The starting design was a 63-residue minibinder directed at a fatty acid desaturase from Burkholderiaceae.

Target sequence: GVDPEGNYVPRGQWAGLPRWLKALWVLRKTFLGRLVVGPPMSVGTMLAREFAKVRRGERGTIRMWATHGACVALLLAWVQWTAGMPWWYYLLAVSWPALSVAMIRSLYDHRAAAHPKARIAINEAGFAMRLLYLNNNYHLVHHDLPGVAWFDLPAAYRMRREAYVEKCDGFLIRGGYLELLRRHAWRPTDAPEHPFRHATVAISGSGGRIAVIDGCLQISS

Starting design: KEKKKKFKSPEEKQKMFIQFHLLQLLAPFIIKKIAKEKGLKNYKIIIFLVLFILNVIFFQSFF

Computed backbone of the complex, before any changes:
Amino acid sequence: GVDPEGNYVPRGQWAGLPRWLKALWVLRKTFLGRLVVGPPMSVGTMLAREFAKVRRGERGTIRMWATHGACVALLLAWVQWTAGMPWWYYLLAVSWPALSVAMIRSLYDHRAAAHPKARIAINEAGFAMRLLYLNNNYHLVHHDLPGVAWFDLPAAYRMRREAYVEKCDGFLIRGGYLELLRRHAWRPTDAPEHPFRHATVAISGSGGRIAVIDGCLQISS
Amino acid sequence: KEKKKKFKSPEEKQKMFIQFHLLQLLAPFIIKKIAKEKGLKNYKIIIFLVLFILNVIFFQSFF
Repeated sequence: GVDPEGNYVPRGQWAGLPRWLKALWVLRKTFLGRLVVGPPMSVGTMLAREFAKVRRGERGTIRMWATHGACVALLLAWVQWTAGMPWWYYLLAVSWPALSVAMIRSLYDHRAAAHPKARIAINEAGFAMRLLYLNNNYHLVHHDLPGVAWFDLPAAYRMRREAYVEKCDGFLIRGGYLELLRRHAWRPTDAPEHPFRHATVAISGSGGRIAVIDGCLQISS
Repeated sequence: KEKKKKFKSPEEKQKMFIQFHLLQLLAPFIIKKIAKEKGLKNYKIIIFLVLFILNVIFFQSFF
């Protein structure tokens, strides 16, 4: 299957995409683009996968979505009449921005690499973002120590920092999410097409003259 | 010992959704109660922030 991280278009499928969709995939790899187009693209992809399960007759999936839909309707009604917040304000000012922020943590937490440990980032975020992401900015540490509580991840990282920095093989973001914003506001973090044999190493991401050269995105149609 | 966090069953997703929705239904009541006891006037801003944080935590578990 589908890329579990959702970070790449499978090789061979990129060339067949319409130009506007290619542009969306490139924008999804930028900090500012991801904040805007990330949520609808991720929700759309998720709904497509869930619809396929429903078409296959997966009763657990049907029951789950029926339950979720009922809960969302109840929640929106509740927010409207109990919390003093219009339901559309909740969706546009709470849910959408929250999803955008959640997707920034995953913007550059994985990359394609031959060695498994070099695929997973470490982001040395400041206190506010560490709290918001429950310390999952230390993503390699989280993957390495799945049984460690989120509030213990910083200590686990500090005790073995040099080892983790070596393990991530340069996938270290010392400046936190501000560094990502500064370096990748409109520059994609990597190409959308998967780089390996099922996705060529000679990925251009430039099927519509979209090129990633020296970390600079050059979009032309 | 590889982590396989991407393959949640429909039942696991349902439990997470129910927990998330319950927290969002309960938080305004709890915050209003505490705000009245403490004399806090800005409880609506607090509700907004709590709901926002709950949504971030929930969404990063899925996306």

Two binder helices lay against a largely hydrophobic, helical target surface. The first ran from target E50 and M64 past H68 to W78 and A83. The second covered target Y89 to R105 and reached L132 to L134, and the binder's terminal F63 rested against target M46. All structures and binding outcomes were computed, not measured. Substitutions refer to the binder, and each candidate was compared with the parent sequence, the best design up to that point.

## Candidate 1

The L25I+F29W mutant showed enhanced predicted binding and became the parent sequence. In the first helix, F29 had only grazed target W78, whereas the larger W29 lay against it. I25 kept the backbone hydrogen bond to W78 but lost target L75. The binder also repositioned, bringing I47 and L51 against target A83 and V79. Better coverage of W78 may have helped, although neither substitution was tested alone.

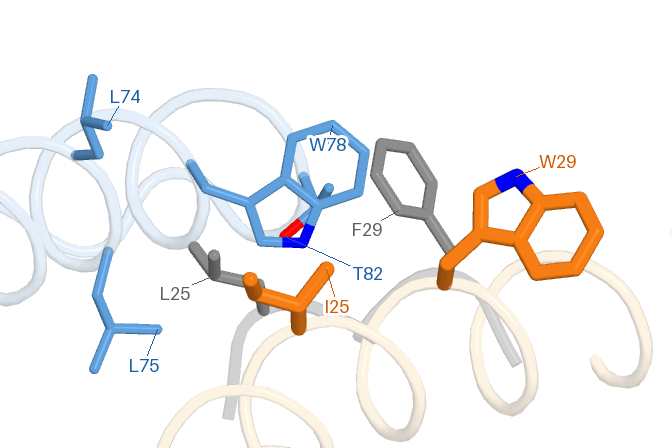
L25I+F29W near target L75 and W78, with old side chains in gray, new ones in orange and target residues in blue. Here and below, any dashes link polar atoms that lie close in one sampled model; the text counts only contacts that most of the models share.

## Candidate 2

For E2G+F17Y+F59I, predicted binding persisted unchanged, and the parent sequence was kept. G2 lost the contact with target I219, while Y17 met target M64 and H68 as phenylalanine had. In the second helix, I59 exchanged target S95 for A102 and retained A98 and L99, suggesting that this patch accepted aliphatic as well as aromatic side chains.

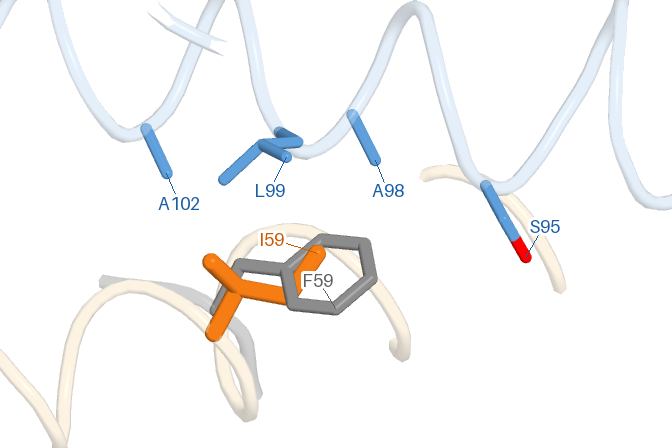
F59I with target S95, A98, L99 and A102.

## Candidate 3

The E2P variant was predicted to bind about as strongly as the parent sequence and was not retained. Proline removed the contact between the binder's N-terminal loop and target I219, which therefore appeared dispensable.

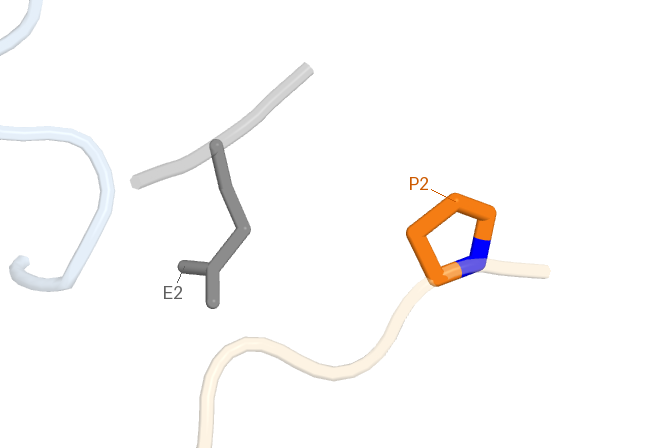
E2P, with the old binder overlaid on the new pose and no target residue near enough to draw.

## Candidate 4

With E2Q+K4T in place, modelled binding was about the same, and the parent sequence stood. Q2 lost target I219, and position 4 engaged the target with neither side chain. The binder shifted, bringing Q14 against target M64 while I47 and L51 left A83 and V79.

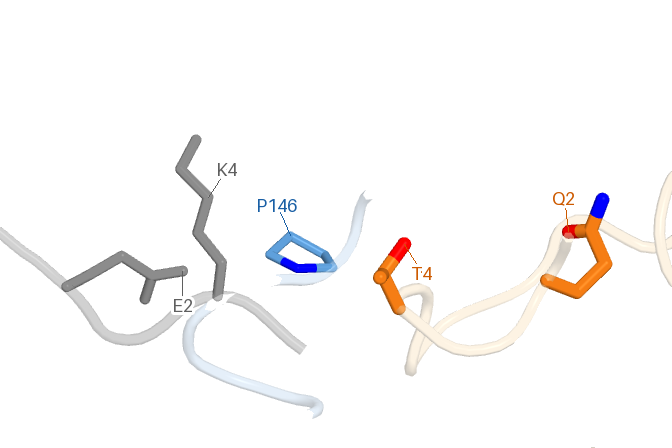
E2Q+K4T near target P146, with the old binder overlaid on the new pose.

## Candidate 5

The K3L mutant showed greatly diminished predicted binding and was discarded. K3 had only brushed target D3, and L3 found no stable partner. The binder moved, and its K6 formed a salt bridge with target E5. Losing a positive charge near an acidic loop may have mattered, but the contacts did not explain so large a drop.

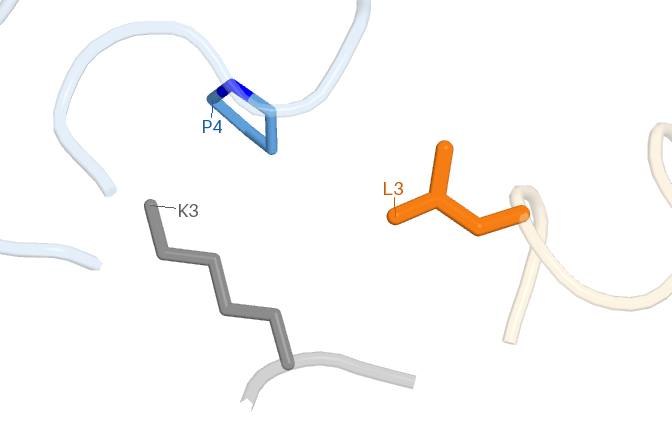
K3L near target P4, with the old binder overlaid on the new pose.

## Candidate 6

For F20L+K32R, predicted binding deteriorated, and the pair was dropped. L20 lost a marginal contact with target Y90. R32 preserved the hydrogen bond to the backbone of target T82 but no longer lay against that residue. The binder resettled, gaining some second-helix contacts while losing the I25 hydrogen bond to target W78 and the H21 contact with target V72. A looser first helix was a plausible cause.

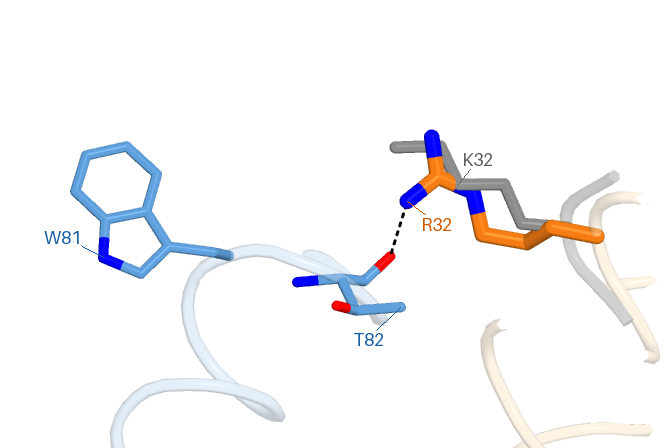
K32R with target W81 and T82.

## Candidate 7

The K1G+E2P+F17L variant appeared, in the model, to bind about as strongly as the parent sequence, which was kept. Although the binder shifted and its first two residues lost touch with the region around target I219, L17 still covered target M64 and H68. Position 17 thus seemed to need hydrophobic bulk but not necessarily a ring.

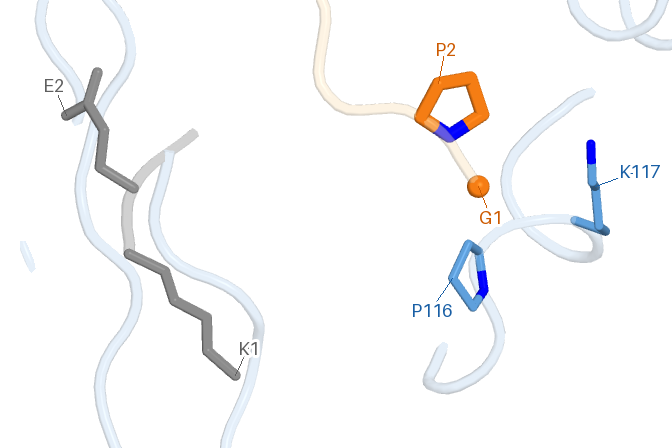
K1G+E2P near target P116 and K117, with the old binder overlaid on the new pose.

## Candidate 8

With Q60E in place, predicted binding was stronger, and this candidate became the parent sequence. Near the end of the second helix, Q60 had hydrogen-bonded to target R105 and the L132 backbone. E60 instead formed a salt bridge with R105 and lay against target A102 and Y133. Pairing a carboxylate with the arginine probably drove the gain, though an accompanying shift also brought binder F17 to target W65 and F52 to V94.

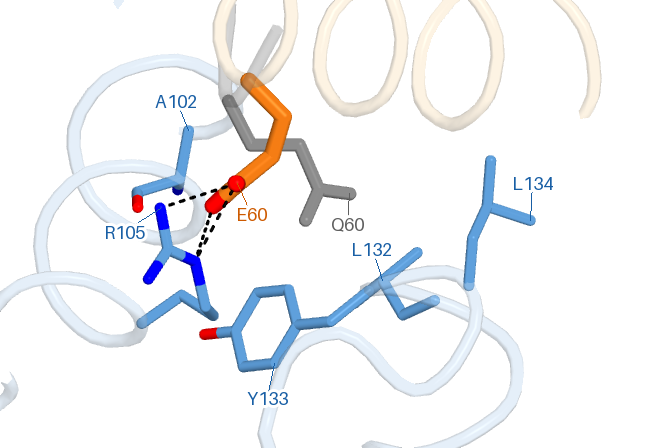
Q60E with target A102, R105, L132, Y133 and L134.

## Candidate 9

The E2R+F20W+V56A mutant showed sharply diminished predicted binding and was discarded. V56 had nestled among target A98, V101 and L132, whereas the smaller alanine scarcely reached this patch, and neighboring N55 lost its contact with A98. R2 had no stable partner, and W20 only skimmed target H68 and Y90. An underfilled hydrophobic site was a likely explanation, but V56A was not isolated.

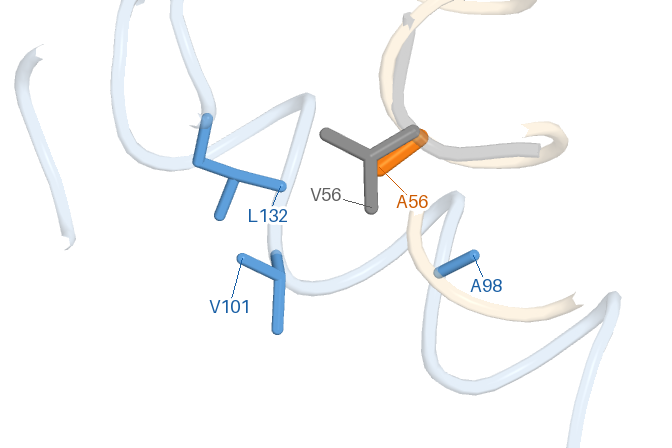
V56A with target A98, V101 and L132.

## Candidate 10

For K1Q+K6D+P28I, predicted binding improved, and all three were carried into the parent sequence. Position 1 stayed unengaged. The previously free loop position 6 formed a salt bridge with target K53, although its aspartate also approached the like-charged E50. P28 had hardly reached target T82, whereas I28 fitted against W78, T82 and A83. Isoleucine also restores a backbone NH that proline denies a helix. Either the charge pair or the fuller packing could have contributed.

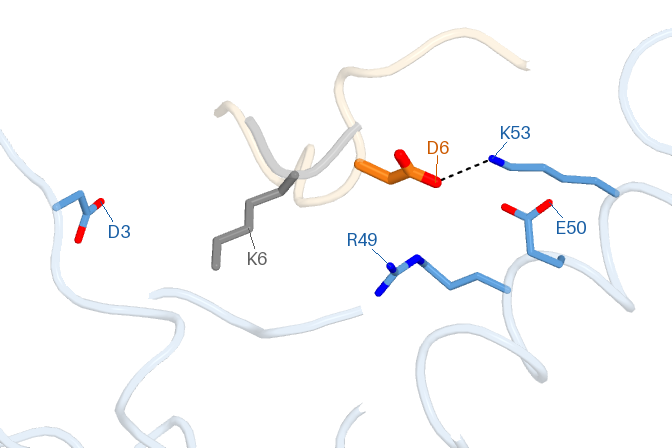
K6D with target D3, R49, E50 and K53.

## Candidate 11

The K13R+L40E+V56I variant was predicted to bind less strongly than the parent sequence and was set aside. R13 reproduced lysine's salt bridge with target E50, its proximity to K53 and its contact with M64. Loop position 40 remained off the interface. Despite its extra carbon, I56 lost target A102 and Y133, and binder H21 lost its hydrogen bond to target H68. No single cause could be assigned.

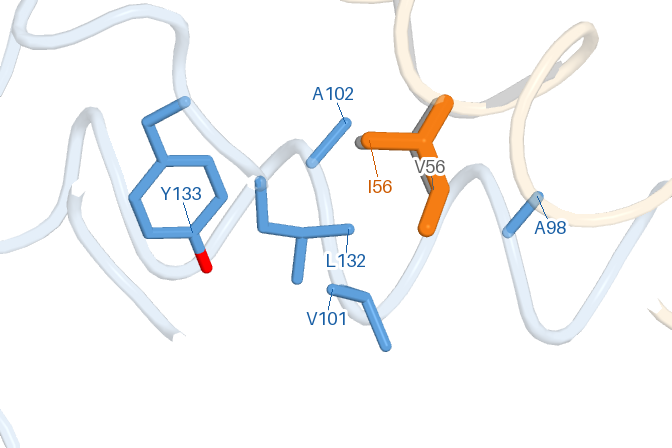
V56I with target A98, V101, A102, L132 and Y133.

## Candidate 12

With K8M+Q14E in place, computed binding was about the same, so the parent sequence stood. Position 8 stayed free of the target. E14 kept target M64 and T67, adding a hydrogen bond to T67 and a salt bridge with R63. Meanwhile, binder D6 switched from target K53 to R49, and the H21 hydrogen bond to target H68 disappeared. These gains and losses may have cancelled.

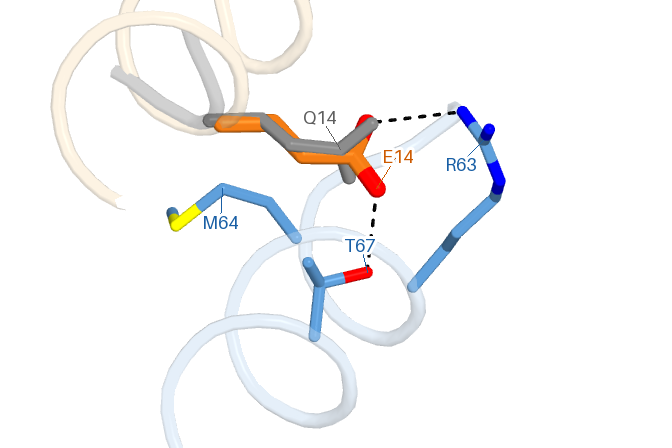
Q14E with target R63, M64 and T67.

## Candidate 13

The K13R+Q14E+V56I mutant showed diminished predicted binding and was not retained. R13 kept lysine's partners and E14 again paired with target R63, but I56 held only target A98 and V101. The D6 bridge to target K53 and the H21 bond to target H68 were lost. Since Q14E had been tolerated alongside K8M, K13R or V56I seemed the likelier liability.

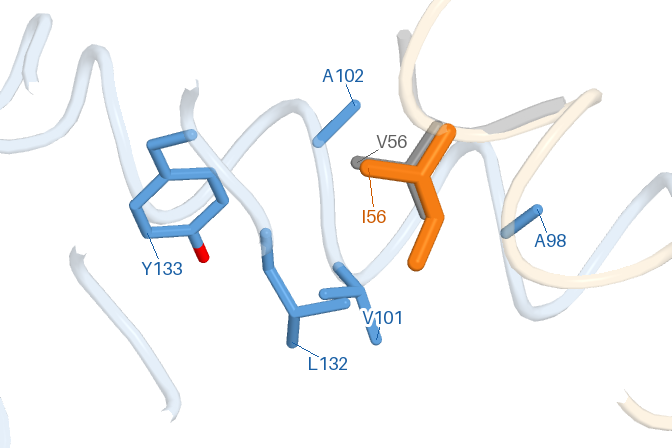
V56I with target A98, V101, A102, L132 and Y133.

## Candidate 14

For F63Y, predicted binding deteriorated, and the parent sequence was kept. The terminal phenylalanine had sat among target S42, V43, M46, L99 and M103, whereas tyrosine only grazed S42, L99 and S106. The added hydroxyl probably suited this mostly nonpolar pocket poorly. Binder D6 and H21 also lost their polar links to target K53 and H68.

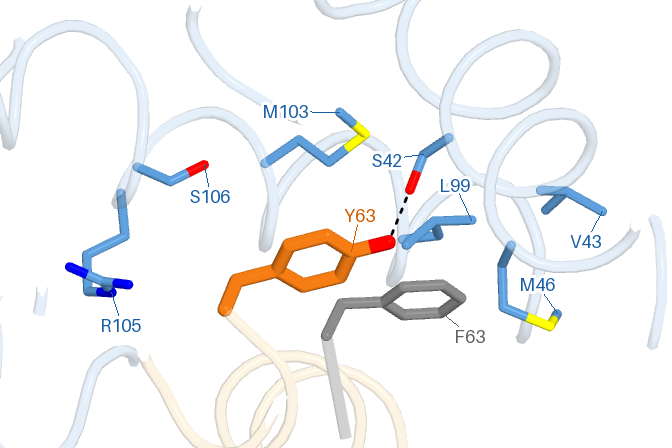
F63Y with target S42, V43, M46, L99, M103, R105 and S106.

## Candidate 15

The K13R+L40E variant was predicted to bind less strongly than the parent sequence and was dropped. R13 again matched lysine's contacts, and E40 made none. Binder H21 lost its bond to target H68, F52 left V94 and F63 left M103. V56I was therefore not required for a decline. All three weaker candidates from this group shared K13R, implicating arginine, although it was never tested alone and its own contacts offered no explanation.

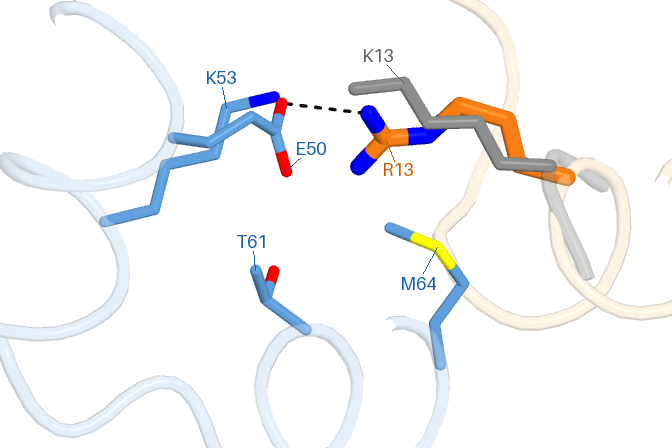
K13R with target E50, K53, T61 and M64.

## Final design and target preferences

The best design was candidate 10, carrying K1Q+K6D+L25I+P28I+F29W+Q60E. Its interface was modelled with confidence, and its predicted binding was far better than that of the starting design.

Final design: QEKKKDFKSPEEKQKMFIQFHLLQILAIWIIKKIAKEKGLKNYKIIIFLVLFILNVIFFESFF

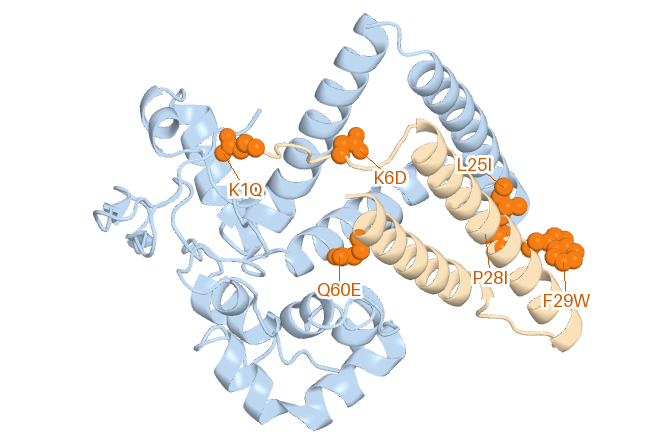
The final complex, with the target in pale blue, the binder in pale orange and side chains differing from the start as orange spheres.

The predictions favored broad hydrophobic coverage with charge pairs at its edges. On the binder's first helix, this meant I25, I28 and W29 around target W78, and a sizeable hydrophobic residue at position 17 against target M64 and H68. On the second, F48, F52, V56 and a hydrophobic residue at position 59 covered the target surface from Y89 to A102, with F63 in the pocket by target M46. Binder H21, Q24, K32 and N55 supplied hydrogen bonds throughout this arrangement, though these were not tested individually.

Among the charges, the clearest preference was for glutamate at binder position 60, opposite target R105. The favored design also placed D6 by target K53 and K13 by target E50. Binder position 2 was permissive, and an added salt bridge from position 14 brought no net predicted gain.

The predictions argued most directly against K3L and F63Y. They also disfavored combinations containing K13R, F20L+K32R, or either alanine or isoleucine in place of V56, although individual responsibility in those candidates remained uncertain.